Researcher: How does a nanobody grip a surface where greasy helical side chains sit among charged groups and loops with exposed backbone? That is the problem posed by this CBS domain-containing protein from Archangium.

The target sequence, possibly a single domain of it, is: MWVRDVMARGVAVVRPETSFREAVARMRQSRCPLVVVWDGQDIHGLVTMRALVLGAEAWAQGYPIHGVGDVVSHDFILTHEGEAVTELARRLIHAGARRAIVVDGDMRAVGLVSPLELARVDTTGRASELGPQHPPHQDAEAP

The starting nanobody is: QVQLVESGGGLVQPGRSLRLSCAASGYTFPINLMAWYRQAPGKQRELVASILIPGFALYADSVKGRFTISRDNGKNTVYLQMNSLKPEDTAVYYCNVDDTDYWGQGTQVTVSS

Here is the predicted structure of the unmutated complex.
Amino acid sequence: MWVRDVMARGVAVVRPETSFREAVARMRQSRCPLVVVWDGQDIHGLVTMRALVLGAEAWAQGYPIHGVGDVVSHDFILTHEGEAVTELARRLIHAGARRAIVVDGDMRAVGLVSPLELARVDTTGRASELGPQHPPHQDAEAP
Amino acid sequence: QVQLVESGGGLVQPGRSLRLSCAASGYTFPINLMAWYRQAPGKQRELVASILIPGFALYADSVKGRFTISRDNGKNTVYLQMNSLKPEDTAVYYCNVDDTDYWGQGTQVTVSS
């Protein structure tokens, strides 16, 4: 089973200087729960809706938060569509990261792999059929 | 290996205070967003407070004015000062970093007469 078989598609990609309001609009249009921040050469990180809302509010109150690049999460590794899902899972554990950004040959983000995708595979090693599966440590989902 | 360890919970009477701590370890990168959630029996986990940088935090309406979130960036630690505790604050409290799906074991807070 390959990363391309389980990855979430349609992730929005924005620049570090992108405004919080524009990034929210891009995230809603993409329907992916994260945006990827990319400067044309390097992936800076990923940003959740909550981080965008907090960043926008901090900016509005005059804090030194100027664009989505200031609120990125670095809790990720890079992968590609042709990596085996079991190998990606091993790399995530070894790196201490919970998410992977799937890139193509040009370092463009084409997908996302989260613990939810991996948990479905972990029980069967082959299944892409969903039914939300319990993570090993927690029963509850975070917003 | 990434770990989140919550502590500071306990059994207290209404109107008393508790201070929760959460140490985040195993991260090799800066943590930008820290938060506290809680889950009461039979209820969904809910956001209590979040902090982006020292001095900027947002709170759920039910705790605003009573709870204070703070962080120590040098230690990757987030705190929740809980004052004027009410029975409705009874829950398991969890910390979270960078809105990840990773959760620690939580710490039980019980507010009872």
């Amino acid at each position: 089973m390959w990363v391309r078989d389980v990855m979430a598609r349609g992730v929005a990609v924005v620049r570090p200087e992108t405004s919080f309001r524009e990034a929210v609009a891009r995230m809603r249009q993409s329907r992916c729960p994260l945006v990827v921040v990319w400067d044309g050469q390097d992936i800076h990180g990923l940003v959740t809706m909550r981080a965008l809302v907090l960043g926008a509010e901090a900016w509005a109150q005059g804090y030194p938060i100027h664009g989505v690049g200031d609120v990125v999460s670095h809790d990720f590794i890079l992968t590609h569509e042709g990596e085996a899902v079991t190998e990606l899972a091993r790399r995530l554990i070894h790196a201490g990261a919970r998410r992977a950004i799937v890139v193509d040959g040009d370092m463009r983000a084409v997908g996302l792999v989260s613990p939810l995708e991996l948990a479905r595979v972990d029980t069967t090693g082959r299944a892409s059929e969903l039914g939300p599966q319990h993570p090993p440590h927690q029963d509850a989902e975070a917003p | 290996q990434v770990q989140l360890v919550e502590s500071g919970g306990g059994l207290v009477q209404p109107g008393r205070s508790l201070r929760l701590s959460c140490a985040a370890s195993g991260y090799t990168f800066p943590i930008n967003l820290m938060a506290w959630y809680r889950q009461a029996p039979g209820k969904q986990r809910e956001l209590v407070a979040s902090i982006l940088i020292p001095g900027f935090a947002l709170y759920a309406d039910s705790v605003k004015g009573r709870f204070t979130i703070s962080r120590d960036n040098g230690k990757n630690t987030v705190y929740l000062q809980m004052n004027s505790l009410k029975p409705e604050d009874t829950a398991v409290y969890y910390c979270n970093v960078d809105d990840t799906d990773y959760w620690g074991q939580g710490t039980q807070v019980t507010v009872s007469s």

Modeller: Nothing here has been measured, and all structures and outcomes are computed predictions. Numbering is sequential along each chain, with no antibody scheme. At the start, the binder's CDR1 lies against target R50, A51, L54 and H74, CDR2 covers L54, Y63, I65 and their neighbors, and CDR3 meets T48, R50, S73, D75 and R98.

Researcher: What does L58->M do in the binder's CDR2?

Modeller: The calculation favors it, so this mutant becomes the current lead. Leucine touches target L54, while the longer, flexible methionine also reaches E57. The pose shifts too, bringing binder P54 against target Y63 and I65, so the benefit may extend beyond the new side chain.

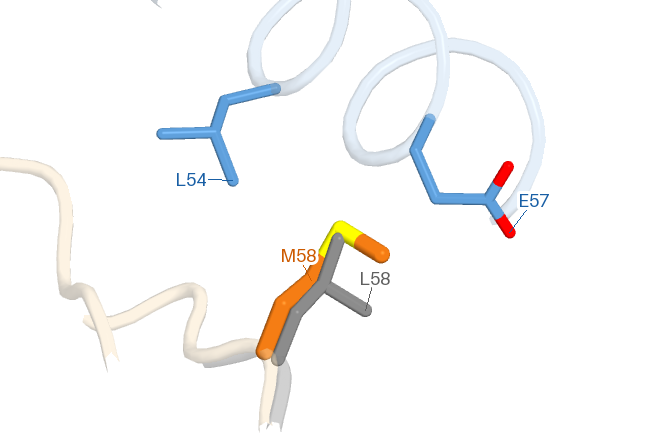
L58->M beside target L54 and E57, with the old side chain gray, the new one orange and target residues blue. Only one of the repeated predictions is pictured each time, with dashes for its possible hydrogen bonds; the text follows the consensus of the predictions, so the two can differ.

Researcher: And G55->I in CDR2 with D98->W in CDR3?

Modeller: That pair is expected to hurt badly. In the current lead, binder G55 grazes target Y63 and binder D98 rests on target S73, but the mutant has no reliable placement. Both mutations add bulk, and either could be responsible.

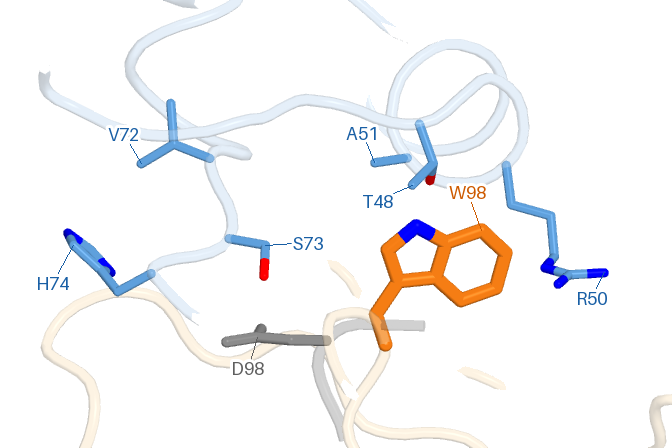
D98->W overlaid on the earlier pose, near target R50, S73 and H74.

Researcher: What if CDR1 takes F29->G?

Modeller: It is disfavored. The phenylalanine lies against target H74 and D75, whereas glycine only brushes H74. CDR2 also resettles: binder P54 loses target Y63 and I65, while its neighbors gain contacts. The ring probably supplies useful packing and steadies the arrangement.

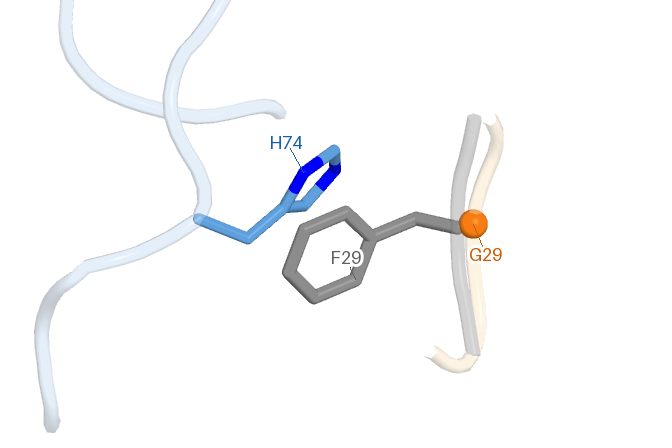
F29->G near target H74, with the old binder overlaid on the new pose.

Researcher: How about T100->P and D101->N in CDR3?

Modeller: The calculation strongly disfavors them. Binder T100 sits against target D75, and binder D101 touches target H134 and forms a salt bridge with R98. The mutant finds no dependable pose. Proline restricts the backbone and asparagine removes the charge, but their effects cannot be separated.

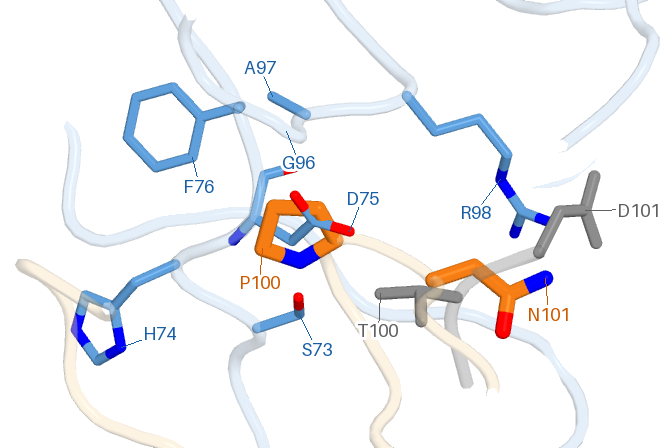
T100->P and D101->N overlaid on the earlier pose, near target D75 and R98.

Researcher: What happens with P30->L in CDR1?

Modeller: It is expected to hurt a great deal. Binder P30 hardly meets target H74, so the contacts do not explain why the model can no longer place the nanobody convincingly. Perhaps proline's rigid ring helps shape the loop.

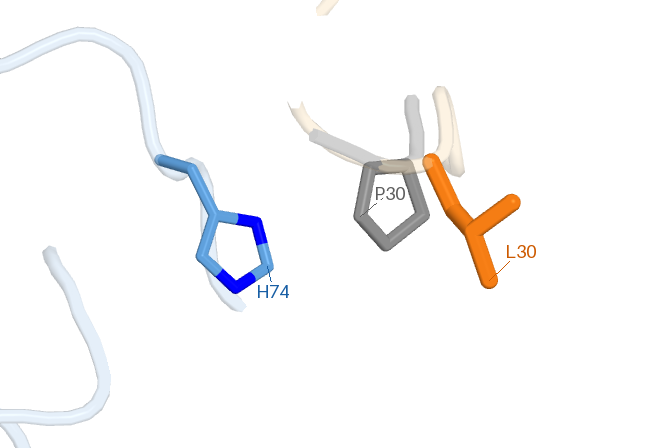
P30->L overlaid on the earlier pose, beside target H74.

Researcher: Suppose CDR2 takes G55->Y and M58->K.

Modeller: This mutant is heavily disfavored. The light touch of binder G55 on target Y63 and the packing of binder M58 on target L54 and E57 give way to an uncertain pose. Tyrosine may crowd the loop, or lysine's charge may suit the leucine poorly.

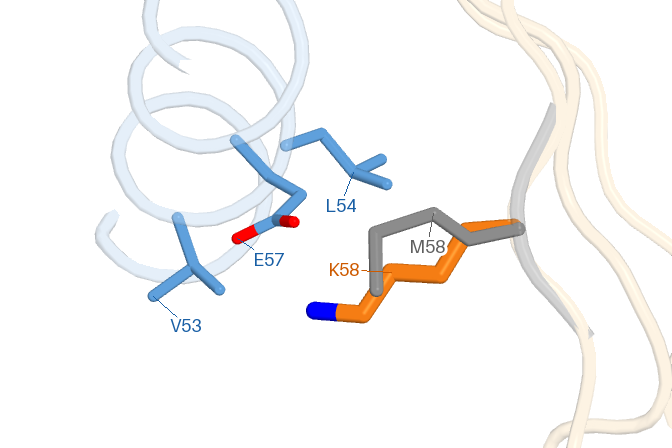
M58->K overlaid on the earlier pose, near target V53, L54 and E57.

Researcher: And L33->I in CDR1?

Modeller: That is expected to help, and it joins M58 in the current lead. Leucine here contacts target L54, while isoleucine contacts both A51 and L54. Binder F56 also gains contact with L54. Branching closer to the backbone seems to fit this nonpolar helix face better.

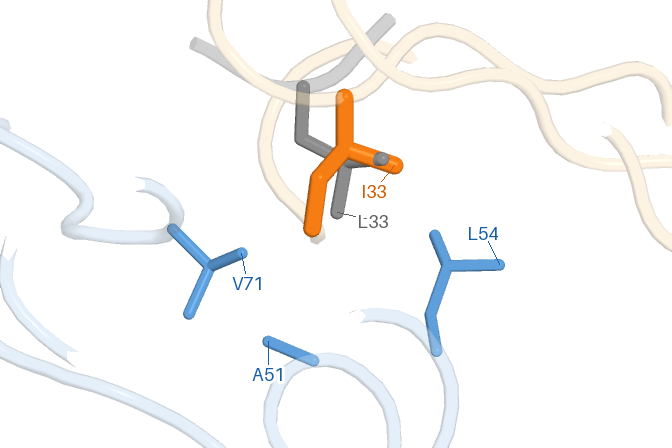
L33->I among target A51, L54 and V71.

Researcher: What of D101->K with Y102->N in CDR3?

Modeller: The calculation comes down hard against them. Binder D101 pairs with target R98, binder Y102 has no consistent partner, and the mutant has no trustworthy pose. Lysine beside arginine could be repulsive, though losing the tyrosine might also unsettle the loop.

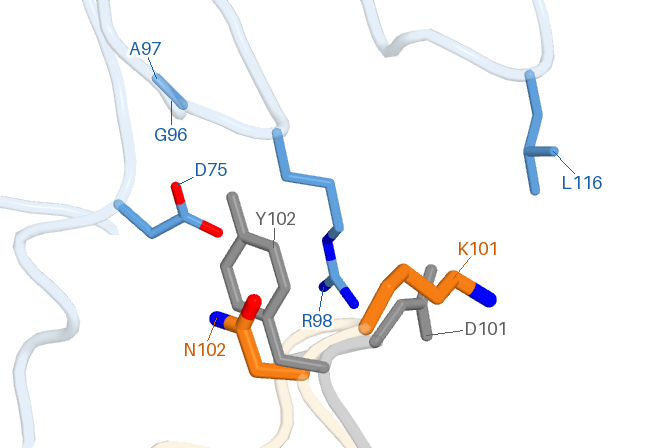
D101->K and Y102->N overlaid on the earlier pose, near target D75, R98 and L116.

Researcher: How do I53->W in CDR2 and D98->E in CDR3 fare?

Modeller: They are favored, and both enter the current lead. Binder I53 makes no lasting contact, but tryptophan lies against target I65 and D70 and hydrogen-bonds to the D70 backbone. Binder D98 only rests on target S73. Glutamate, one carbon longer, keeps that contact and adds hydrogen bonds to S73 and to the backbone and side chain of H74. Both look useful, and the credit cannot be divided.

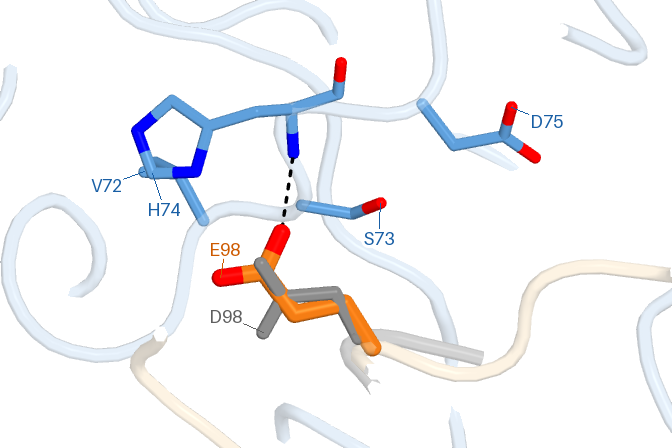
D98->E near target S73 and H74, with the old binder overlaid on the new pose.

Researcher: What about P30->F in CDR1 with M58->R in CDR2?

Modeller: Together they are expected to hurt. Phenylalanine, like proline, only skims target H74. Arginine gains a salt bridge with target E57 but gives up methionine's contact with L54, and binder D99 loses its backbone hydrogen bond to target R98. The new charge pair may not repay those losses, or the missing proline may be the cost.

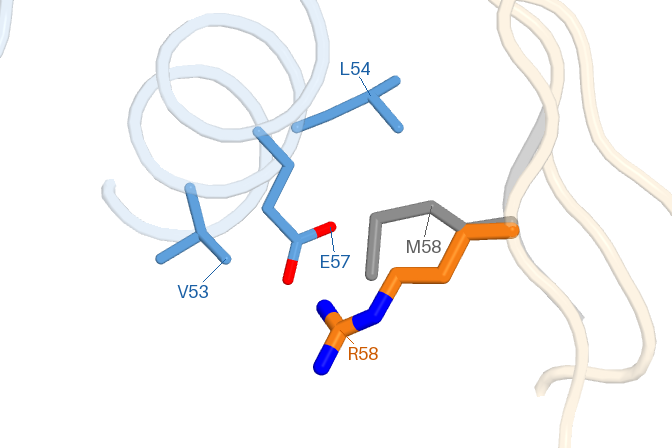
M58->R beside target V53, L54 and E57.

Researcher: And L52->V with G55->N in CDR2?

Modeller: Those are strongly disfavored. Binder L52 spans target L54, I65 and V71, whereas the shorter valine reaches only L54. Asparagine loses glycine's faint contact with target Y63. The pose moves, with binder W53 leaving target I65 and D70 and binder T28 meeting target A95. An underfilled hydrophobic patch is a plausible cause, as is a changed loop shape.

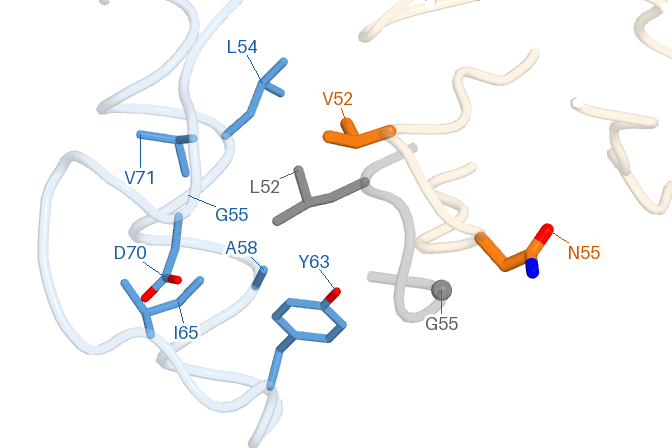
L52->V and G55->N near target L54, Y63, I65 and V71.

Researcher: What do N32->K and I33->S do in CDR1?

Modeller: They are expected to do serious harm. Binder N32 touches target V71 and hydrogen-bonds to the V72 backbone, while binder I33 covers target A51 and L54. No credible pose remains. Lysine may be too long for that hydrogen bond, and serine too small and polar for the helix face.

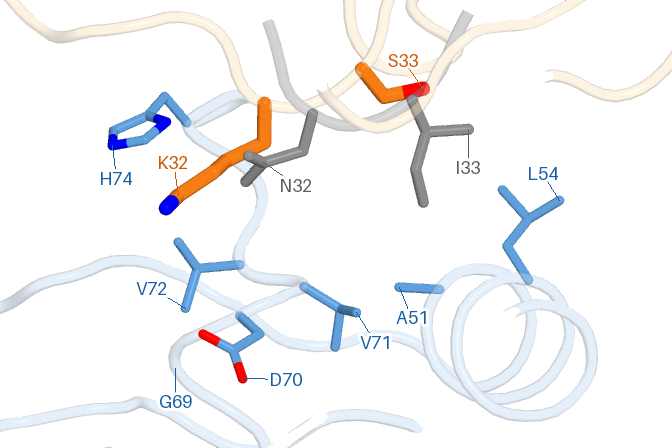
N32->K and I33->S near target A51, L54, V71 and V72.

Researcher: Consider F56->I in CDR2.

Modeller: The calculation disfavors it by a wide margin. The binder's phenylalanine spreads across target L54, E57, A58, Q61 and Y63, and with isoleucine the placement becomes unreliable. Since both are hydrophobic and nothing else is mutated, the broad, flat ring is probably what counts.

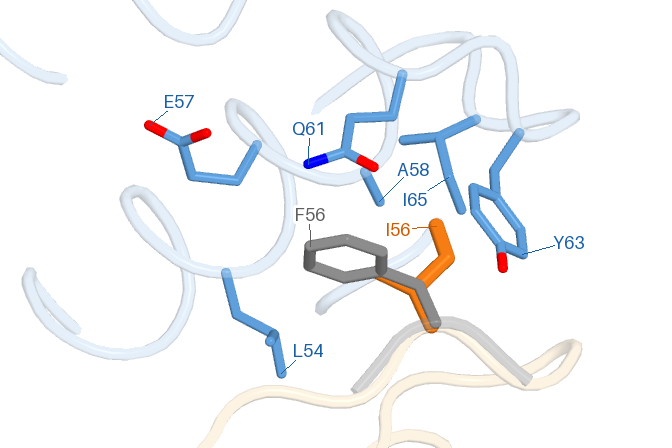
F56->I overlaid on the earlier pose, among target L54, E57, A58, Q61 and Y63.

Researcher: How about I33->Y in CDR1 with E98->F in CDR3?

Modeller: A large setback is expected. Binder I33 fits against target A51 and L54, and binder E98 hydrogen-bonds to target S73 and H74, but the mutant cannot be placed with confidence. Tyrosine may overfill the first site, and phenylalanine has no polar group for the second.

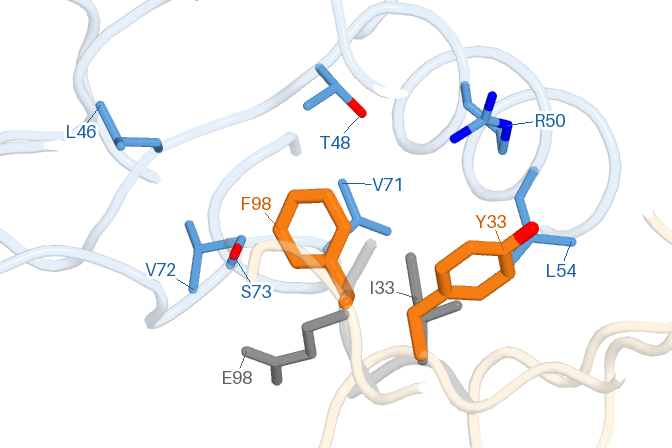
I33->Y and E98->F overlaid on the earlier pose, near target R50, L54 and S73.

Researcher: What comes of E98->L and D101->H in CDR3?

Modeller: The pair is disfavored. Leucine trades glutamate's hydrogen bonds with target S73 and H74 for packing on R50. Histidine keeps aspartate's contact with target R98 and adds hydrogen bonds to D75 and G96. Binder D99 gains contacts with target T48 and S73 but loses its R50 salt bridge and its hydrogen bond to R98. The lost polar interactions apparently outweigh the new ones.

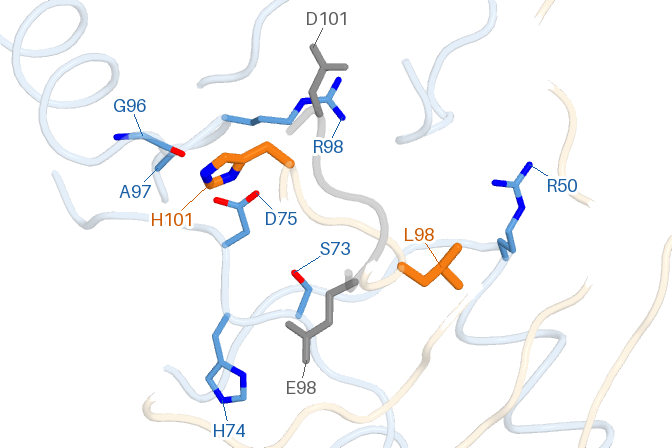
E98->L and D101->H near target R50, S73, H74, D75 and R98.

Researcher: And T100->Y in CDR3?

Modeller: It is expected to hurt. Tyrosine rests on target D75 just as threonine does, gaining no partner, while binder D99 loses its backbone hydrogen bond to target R98. The larger ring may nudge the loop out of position.

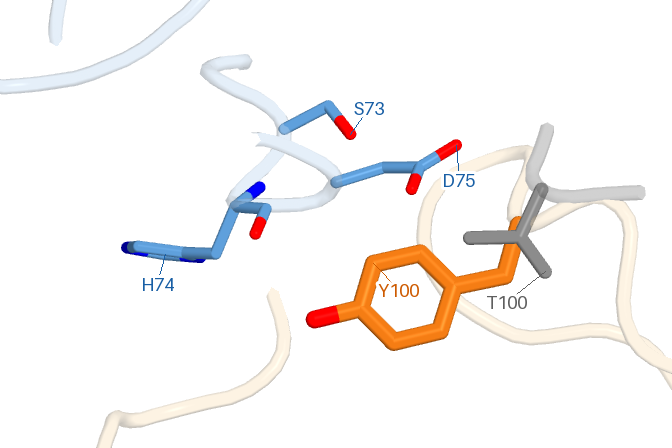
T100->Y beside target S73, H74 and D75.

Researcher: Which design comes out best overall?

Modeller: The one carrying L33->I, I53->W, L58->M and D98->E. The calculation favors it strongly over the start and places its interface with confidence.

Its sequence is: QVQLVESGGGLVQPGRSLRLSCAASGYTFPINIMAWYRQAPGKQRELVASILWPGFAMYADSVKGRFTISRDNGKNTVYLQMNSLKPEDTAVYYCNVEDTDYWGQGTQVTVSS

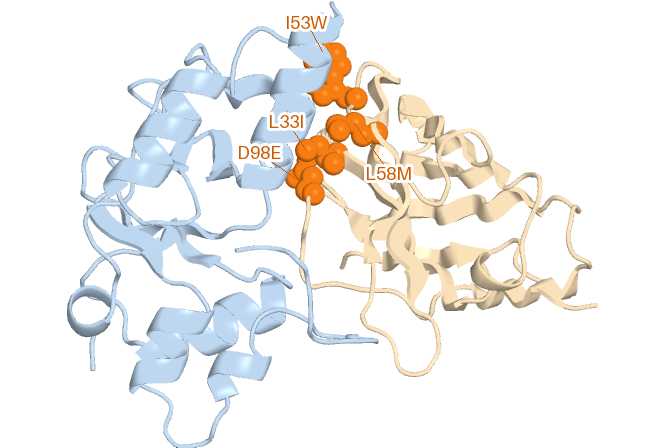
The final complex, with the target pale blue, the binder pale orange and side chains that differ from the start as orange spheres.

Researcher: So what does this target want from a binder?

Modeller: The predictions favor well-fitted nonpolar side chains around target A51, L54, Y63, I65 and V71. On the binder, that means isoleucine at 33, methionine at 58 and the aromatic ring of F56, with L52 and W53 also covering the patch. Binder F29 supplies a ring against target H74.

Along the polar stretch, they favor binder N32 on the target V72 backbone, E98 reaching target S73 and H74, D99 paired with target R50, and D101 beside target R98. Much of that evidence comes from paired mutations, so individual roles are less certain.

They argue against removing the binder's rings at 29 and 56, replacing P30 or putting a bulky ring at 100. More tentatively, they discourage replacing binder G55, which never changes alone, putting positive charges at 58 or 101, and exchanging the acid at 98 for a hydrophobic side chain.